The site on this target, the Mrr-like N-terminal domain of a bacterial restriction system protein, poses a problem of mixed chemistry. Nonpolar side chains such as valine and isoleucine lie among polar and charged ones, largely on loops. A binder must cover the greasy patches without stranding the charges and backbone groups beside them, which otherwise bond to water.

Target sequence: MQKNSTKIANFSVNDLILFCIHSIVLNSEQCSFERLVKECFTLFPDTLKFSRYPIWPDSRKLDRPLRALRSEKLIIGDSKNYFILTKTGEEKALEVAKSLRQGKLL

The binder is a nanobody of 120 residues, with binding loops CDR1, CDR2 and CDR3. Both chains are numbered sequentially, without an antibody numbering scheme.

Starting binder: QVQLQESGGGSVQAGGSLRLSCVASGSISSILFVDWYRQAPGKQRELVAGISSDGNTVYGDFVKGRFTISRDNAKNTVYLQMDSLKPEDTAVYYCAAYKARRRYIAEEYWGHGTQVTVSS

This is the structural model for those sequences.
Amino acid sequence: MQKNSTKIANFSVNDLILFCIHSIVLNSEQCSFERLVKECFTLFPDTLKFSRYPIWPDSRKLDRPLRALRSEKLIIGDSKNYFILTKTGEEKALEVAKSLRQGKLL
Amino acid sequence: QVQLQESGGGSVQAGGSLRLSCVASGSISSILFVDWYRQAPGKQRELVAGISSDGNTVYGDFVKGRFTISRDNAKNTVYLQMDSLKPEDTAVYYCAAYKARRRYIAEEYWGHGTQVTVSS
């Protein structure tokens, strides 16, 4: 939706990725790298699309955000295993979710 | 509910080696990851190495093949073999364990740290 694309520009990529991890975990799924790419592209396609092939995700766009989230101790794990949230990561993801609801992006 | 005890720190000259140990006790059956972090004065903690319950390893970029993380399940111990030490490796080294509580949300446990000092 056009409104969702405009509102997404007001959130950091790191916040949106953290929200996606949280969404997967709340559904009791393992957050593998591939599952995360699918979730992020489904919910926030403009964040991950290829410039020339916009219906395809560009998973390289997750690399730097994931390193940042782990450095900030919001997530644990890695792309060879899976990601889990810390307590702080869950708290921040809930704040992002609240902001997205208030912006009517959910 | 998980206790972690680091050991093996100390002083060594540049080029030397140390092996750190992290012994876990308590309710350890659902630990998913064990990481080593380090913190030098005035700097933020940074990931040194991590090992998953499946044995997969990850290393911080600065390690560049000098350190090796490993596990001995019989002793509930995770090791960090540190070779080719540099003065820049001087820091307090912390062991952290991440235990699944619900779904994939972790409860974290930390050791008290062990000092590593590398002199030039």

Every structure and binding outcome here comes from computation, and none from measurement. Each mutant carries replacements in the binder and is compared with the template, the best design up to that point.

## Mutant 1: Y104L

Y104, in CDR3, lies against target V25, E29, Q30, Y82 and I84, and its backbone hydrogen-bonds to that of target L85. Within the binder, the Y104L change is predicted to decrease affinity for the target. The mutant has no reliably modelled position on the site. Leucine probably cannot cover the surface that a broad aromatic ring does.

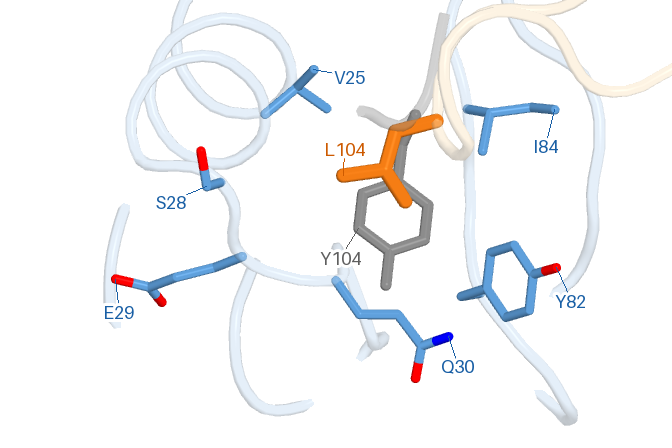
Y104L beside target V25, Q30, Y82 and I84, with the old side chain gray, the new one orange and target residues blue. Each close-up shows one of several predicted models, with close polar atoms joined by dashes; the text goes by what most predictions agree on, which may be fewer bonds.

## Mutant 2: F33W, Y98R, R103D

F33, in CDR1, covers target I76, G77, N81, Y82 and I84. In CDR3, Y98 rests on target I76 and R103 hydrogen-bonds to target S28. Adding F33W, Y98R and R103D to the binder is expected to make binding weaker. No dependable complex emerges. A charge beside I76 may be costly, but the three effects cannot be separated.

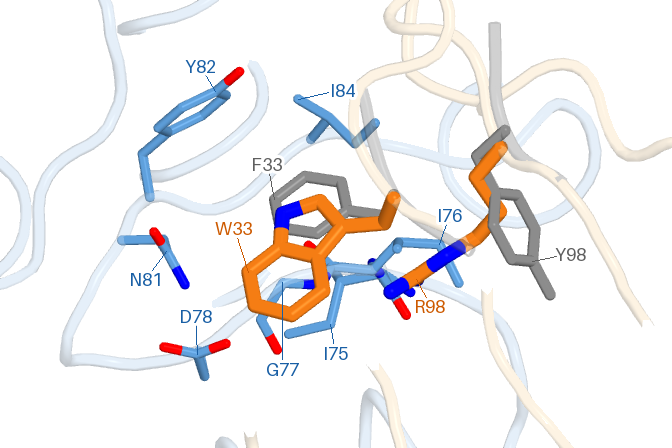
F33W and Y98R laid onto the template's pose, near target I76, N81, Y82 and I84.

## Mutant 3: R103K

R103K keeps the positive charge but shortens the side chain that bonds to target S28. In the prediction, it appears to have essentially no effect on binding. Lysine only grazes target V25 and S28, while binder Y104 picks up contact with S28. The arginine's hydrogen bond seems dispensable, and the template stays.

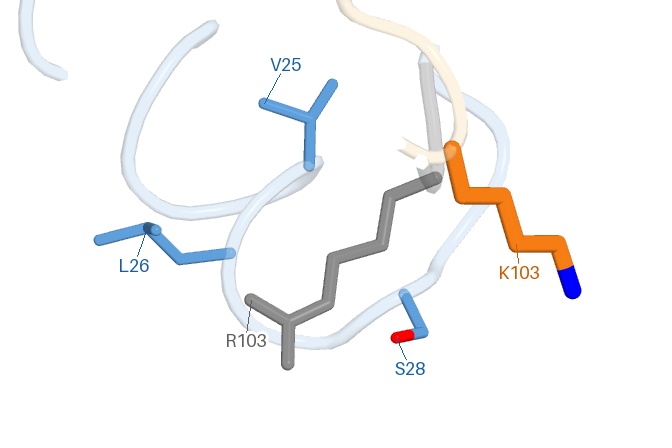
R103K near target V25, L26 and S28.

## Mutant 4: S52H, N56S, Y98F

S52 and N56, in CDR2, both hydrogen-bond to target N81, while Y98 touches target I76. Together, the S52H, N56S and Y98F substitutions reduce predicted affinity. The binder's placement becomes uncertain. Altering both partners of N81 could be responsible, though no replacement is tested alone here.

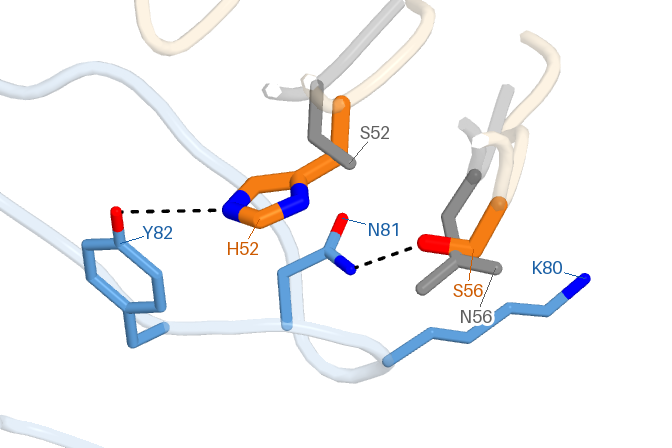
N56S and S52H near target K80, N81 and Y82.

## Mutant 5: F33W

F33W on its own enlarges the ring that covers target I76, G77, N81, Y82 and I84. This change is predicted to increase the binder's affinity, and the mutant becomes the template.

Tryptophan keeps I76 and G77 but trades the other contacts for target R70 and D78. Binder Y37, L47 and Y98 gain contact with target K73, S71 and T86, respectively. The S52 hydrogen bond and the contact of binder L32 with target I84 disappear, as does an unfavorable approach of binder R45 to the like-charged K73. The larger ring probably seats the binder better, and the setback in mutant 2 likely involved its companions.

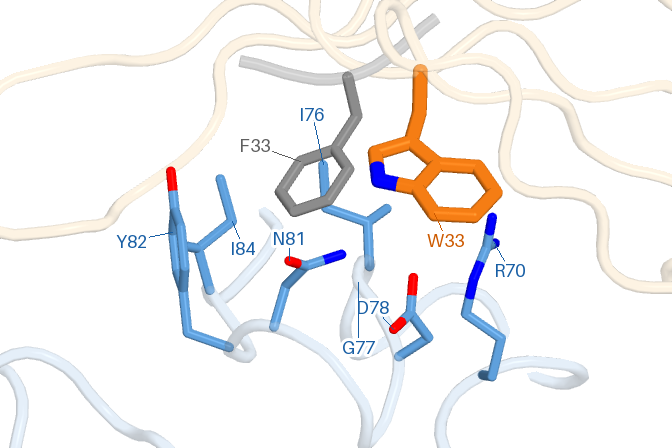
F33W among target R70, I76, G77, D78 and I84.

## Mutant 6: R103V, Y104Q, A106I

In this template, R103 brushes target V25 and S28, Y104 fills its broad patch, and A106 touches target I84 while pairing with the L85 backbone. Adding R103V, Y104Q and A106I should, by prediction, make binding much weaker. No credible arrangement is found. Losing the ring at 104 would fit mutant 1, but the other replacements may contribute.

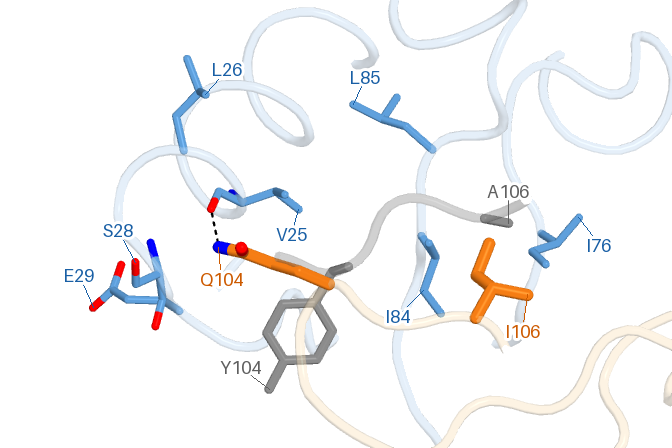
Y104Q and A106I near target V25, E29, I84 and L85.

## Mutant 7: V58A

V58A trims a CDR2 side chain that now only skims target R70. It appears to impair binding in the modelled complex. Alanine touches target D78, binder L47 shifts from target S71 to R70, and binder A106 leaves target I84. Binder R45 also returns to the vicinity of target K73, so the cost may come from repositioning of the whole binder.

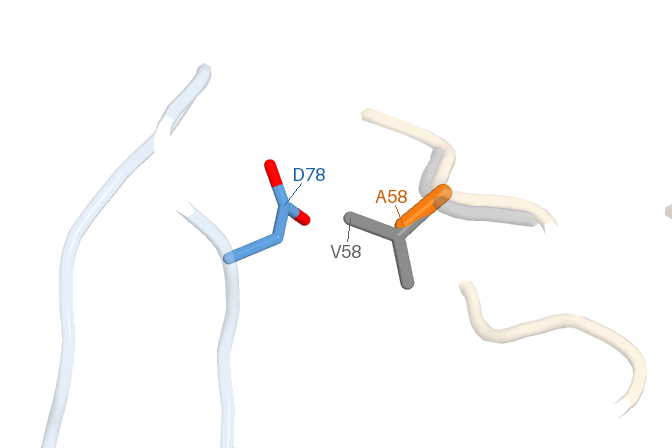
V58A near target D78, with the template laid onto the mutant's pose.

## Mutant 8: N56G

N56G removes a CDR2 side chain that currently hydrogen-bonds to target D78. The substitution enhances predicted affinity and is carried forward. Glycine hardly touches target N81, but binder W33 gains contact with N81 and Y82, and binder L32 regains target I84. Although L47 and A106 each give up some packing, the smaller, more flexible residue may let CDR1 settle closer.

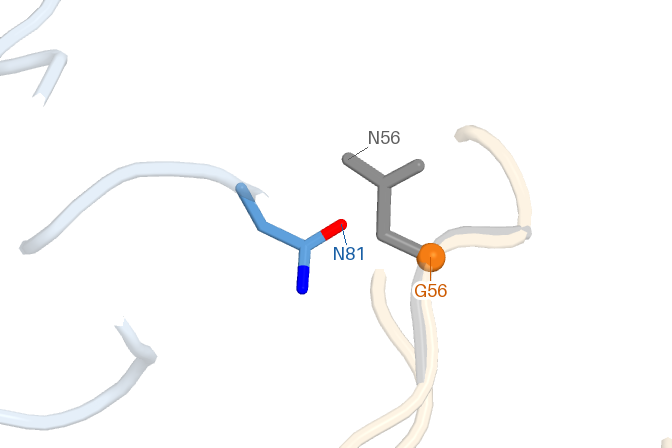
N56G near target N81, with the preceding template laid onto the mutant's pose.

## Mutant 9: A106P

A106 makes backbone hydrogen bonds with target L85 and K87. Within the binder, the A106P change is predicted to decrease affinity sharply. The mutant cannot be placed with confidence. Proline lacks an amide hydrogen and restricts the backbone, so it probably breaks this pairing between the chains.

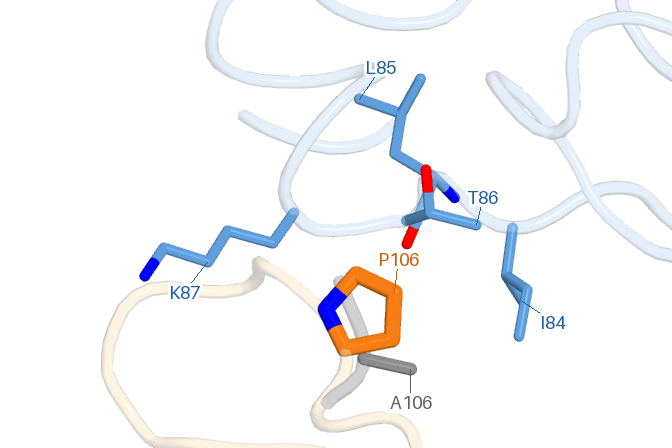
A106P laid onto the template's pose, beside target I84, L85, T86 and K87.

## Mutant 10: Y98F

Y98F removes the hydroxyl from the ring resting on target I76. With this replacement, binding is expected to be about the same, and the template is unchanged. Phenylalanine touches target I76 and T86, suggesting that the ring matters more than the hydroxyl. Elsewhere, gains and losses may cancel: binder Y37 hydrogen-bonds to target R70 and binder D61 forms a salt bridge with target R67, while L32 and W33 lose some packing.

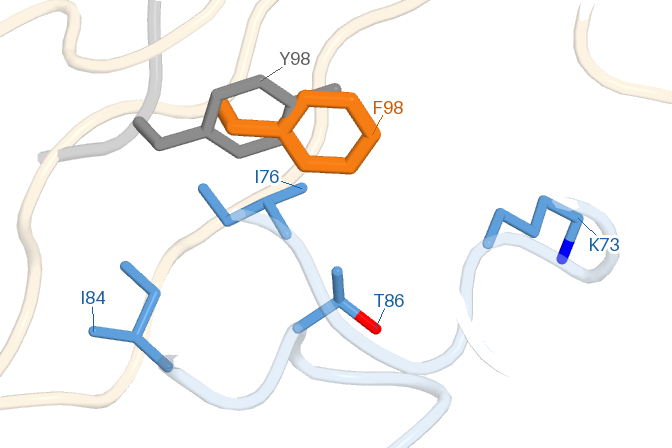
Y98F near target K73, I76, I84 and T86.

## Mutant 11: Y104R

Y104R puts a flexible, charged side chain where tyrosine meets target V25, S28, E29, Q30, Y82 and I84. In the prediction, it appears to impair binding severely. No trustworthy complex results, despite the nearby acid E29. As with leucine and glutamine, the likely deficit is the missing aromatic ring.

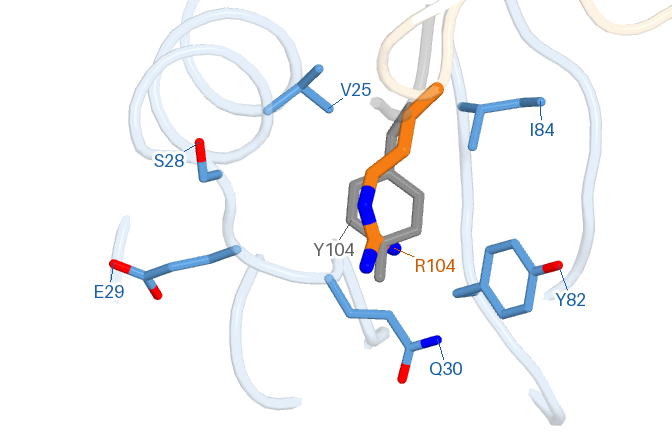
Y104R among target V25, E29, Q30, Y82 and I84.

## Mutant 12: D54E, V58N, R103P

In CDR2, D54 grazes target Y82 and V58 lies against target D78, while R103 in CDR3 again hydrogen-bonds to target S28. The D54E, V58N and R103P substitutions jointly enhance predicted affinity, and all three enter the template.

The longer E54 reaches target Q30 with a hydrogen bond and leans on Y82. N58 keeps the D78 contact, and P103 rests on S28 without a hydrogen bond. Added reach at 54 and a stiffer CDR3 are both plausible causes, but neither is isolated.

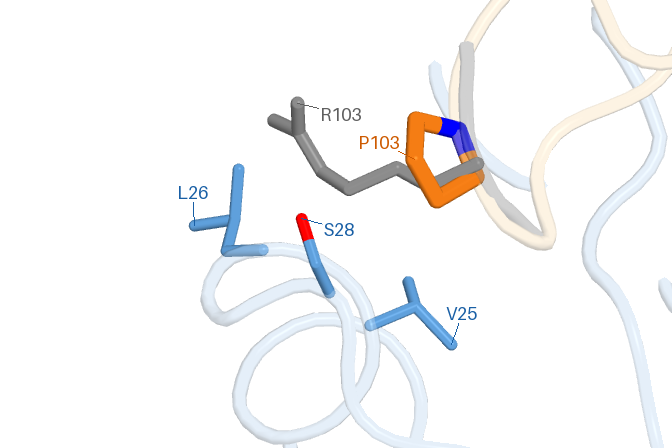
R103P near target V25, L26 and S28.

## Mutant 13: E54A

E54A cuts back the side chain that reaches target Q30 and Y82. The change is predicted to decrease the binder's affinity. Alanine makes no lasting contact, and a new hydrogen bond from binder N58 to target D78 does not compensate. Glutamate thus seems useful here, although this does not show how much of the previous gain it supplied.

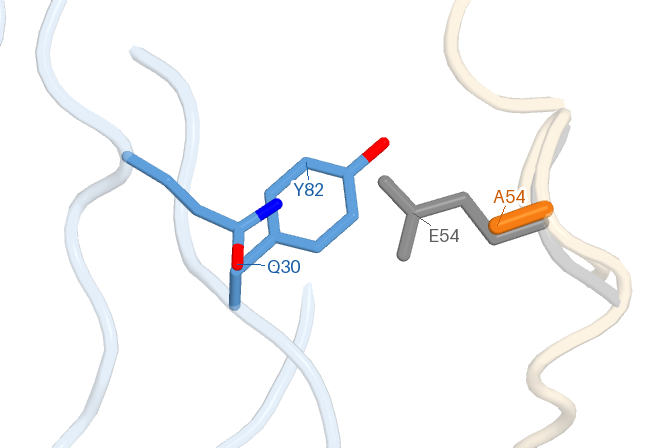
E54A near target Q30 and Y82.

## Mutant 14: S52L, S53G, Y98R

S52 sits against target Y82, its CDR2 neighbor S53 brushes the same ring, and Y98 covers target I76 and T86. Adding S52L, S53G and Y98R is expected to make binding far weaker. The computation finds no convincing fit. Crowding at 52, a looser loop or a charge at 98 could each be responsible.

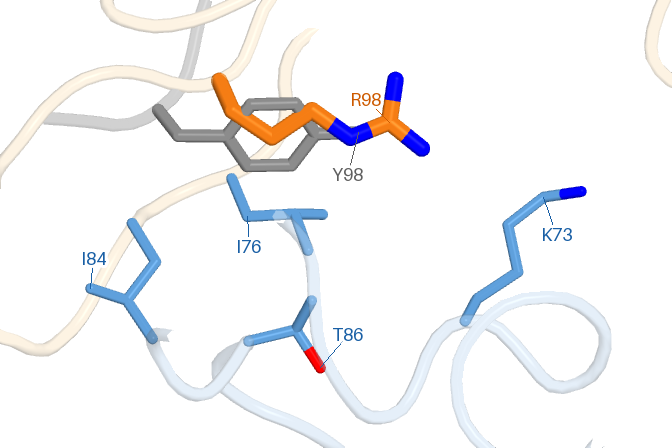
Y98R near target K73, I76, I84 and T86.

## Mutant 15: L32K, S53N, Y98D

L32, in CDR1, touches target I84, while S53 and Y98 keep the contacts just described. In the prediction, L32K, S53N and Y98D together appear to impair binding greatly. Again the binder's position is unresolved. Two charges arrive where nonpolar surfaces met, and stripping water from them is probably costly, though blame cannot be assigned individually.

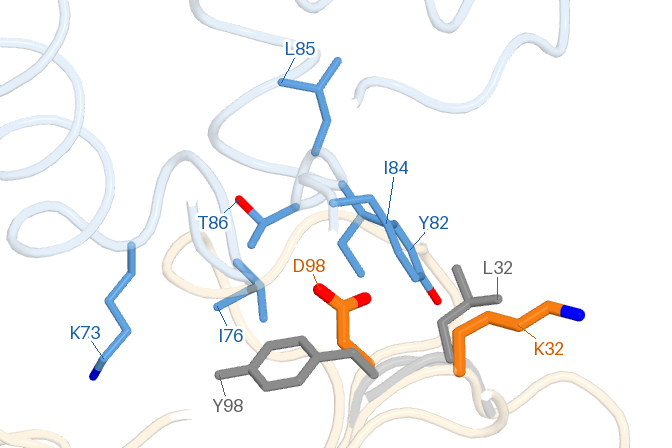
Y98D and L32K laid onto the template's pose, near target I76, I84 and T86.

## Mutant 16: G56Y

G56Y introduces a large ring where glycine scarcely meets target N81. The substitution strongly reduces predicted affinity. Tyrosine does contact target N81 and Y82, but binder E54 loses its bond to target Q30 and binder P103 leaves target S28. Bulk here probably pushes the binder away from more valuable contacts, consistent with glycine's advantage over asparagine.

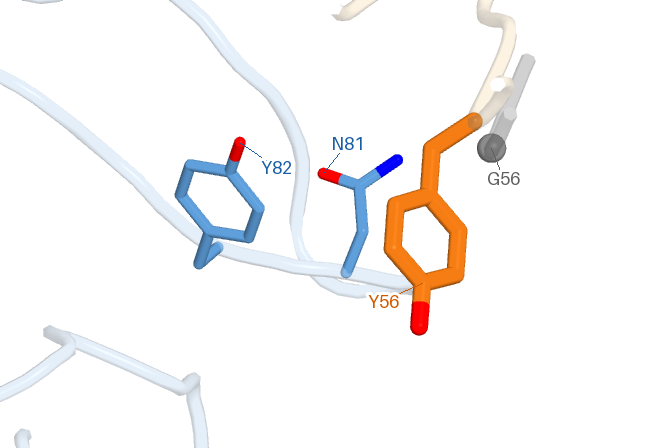
G56Y beside target N81 and Y82.

## Mutant 17: T57K

T57, in CDR2, hydrogen-bonds to target N81 through its backbone. Within the binder, the T57K change is predicted to leave affinity about the same, so threonine stays. Lysine keeps the same bond, as is reasonable for an interaction that does not use the side chain.

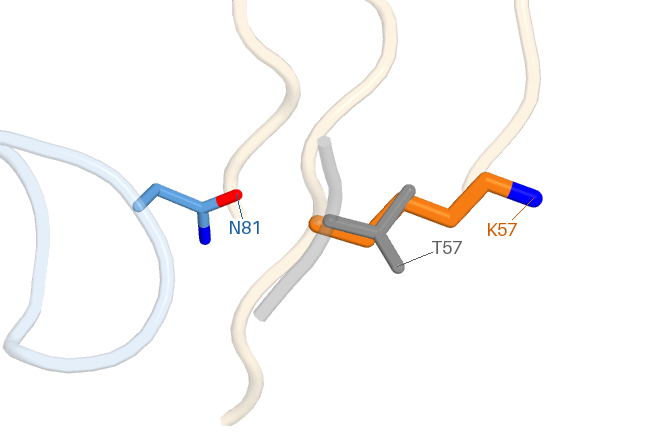
T57K near target N81.

## Mutant 18: E107D

E107D shortens an acidic CDR3 side chain that has no steady contact with the target. Adding it to the binder is expected to make binding tighter, and it is kept. Aspartate only just reaches target K87. Attraction between opposite charges may help, but so faint a contact does not explain the gain.

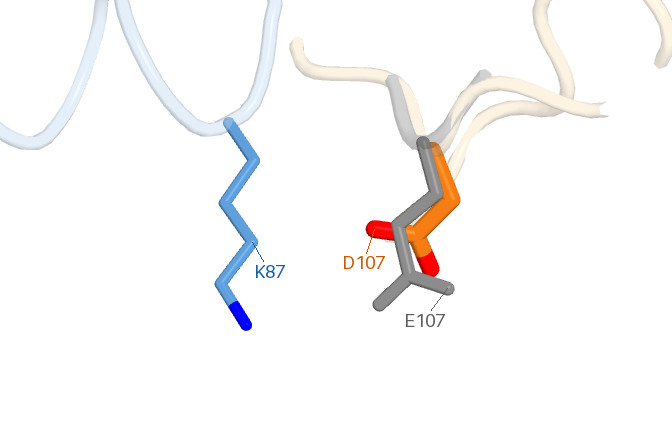
E107D near target K87.

## The resulting design

Mutant 18 is the best design overall. It carries F33W, D54E, N56G, V58N, R103P and E107D, has a confidently modelled interface, and is predicted to bind far better than the starting nanobody.

Final binder: QVQLQESGGGSVQAGGSLRLSCVASGSISSILWVDWYRQAPGKQRELVAGISSEGGTNYGDFVKGRFTISRDNAKNTVYLQMDSLKPEDTAVYYCAAYKARRPYIADEYWGHGTQVTVSS

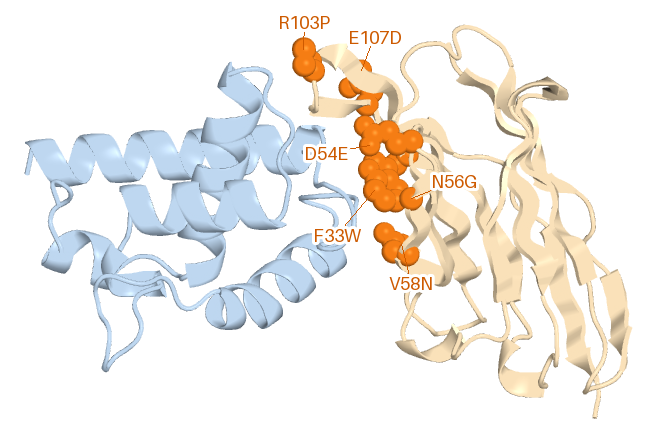
The final complex, with the target pale blue, the binder pale orange and the side chains that differ from the start as orange spheres.

## What this target wants

The predictions favor aromatic cover of the nonpolar patch around target I76, Y82 and I84. In the binder, that means tyrosine at 104, tryptophan at 33, and tyrosine or phenylalanine at 98. Binder L32 adds contact with target I84, and I105 with target V25 and L85. The backbone at binder 104 and 106 should remain free to pair with target L85 and K87.

Around this core, the predictions favor glycine at binder 56, glutamate at 54 to reach target Q30, and aspartate at 107. Binder positions 57 and 103 tolerate some variation. The final model also has salt bridges from binder D35 to target R70 and from binder R101 and R102 to target E90, though no mutant tests them.

The predictions argue against removing the ring at 104, proline at 106, bulk at 56, and alanine at 54 or 58. Charges at 32 or 98 and larger residues at 52 are also suspect, although they appear only in combinations. Above all, the modelled interface rewards replacements that preserve the fit of the whole binder, since a new local contact can cost better ones elsewhere.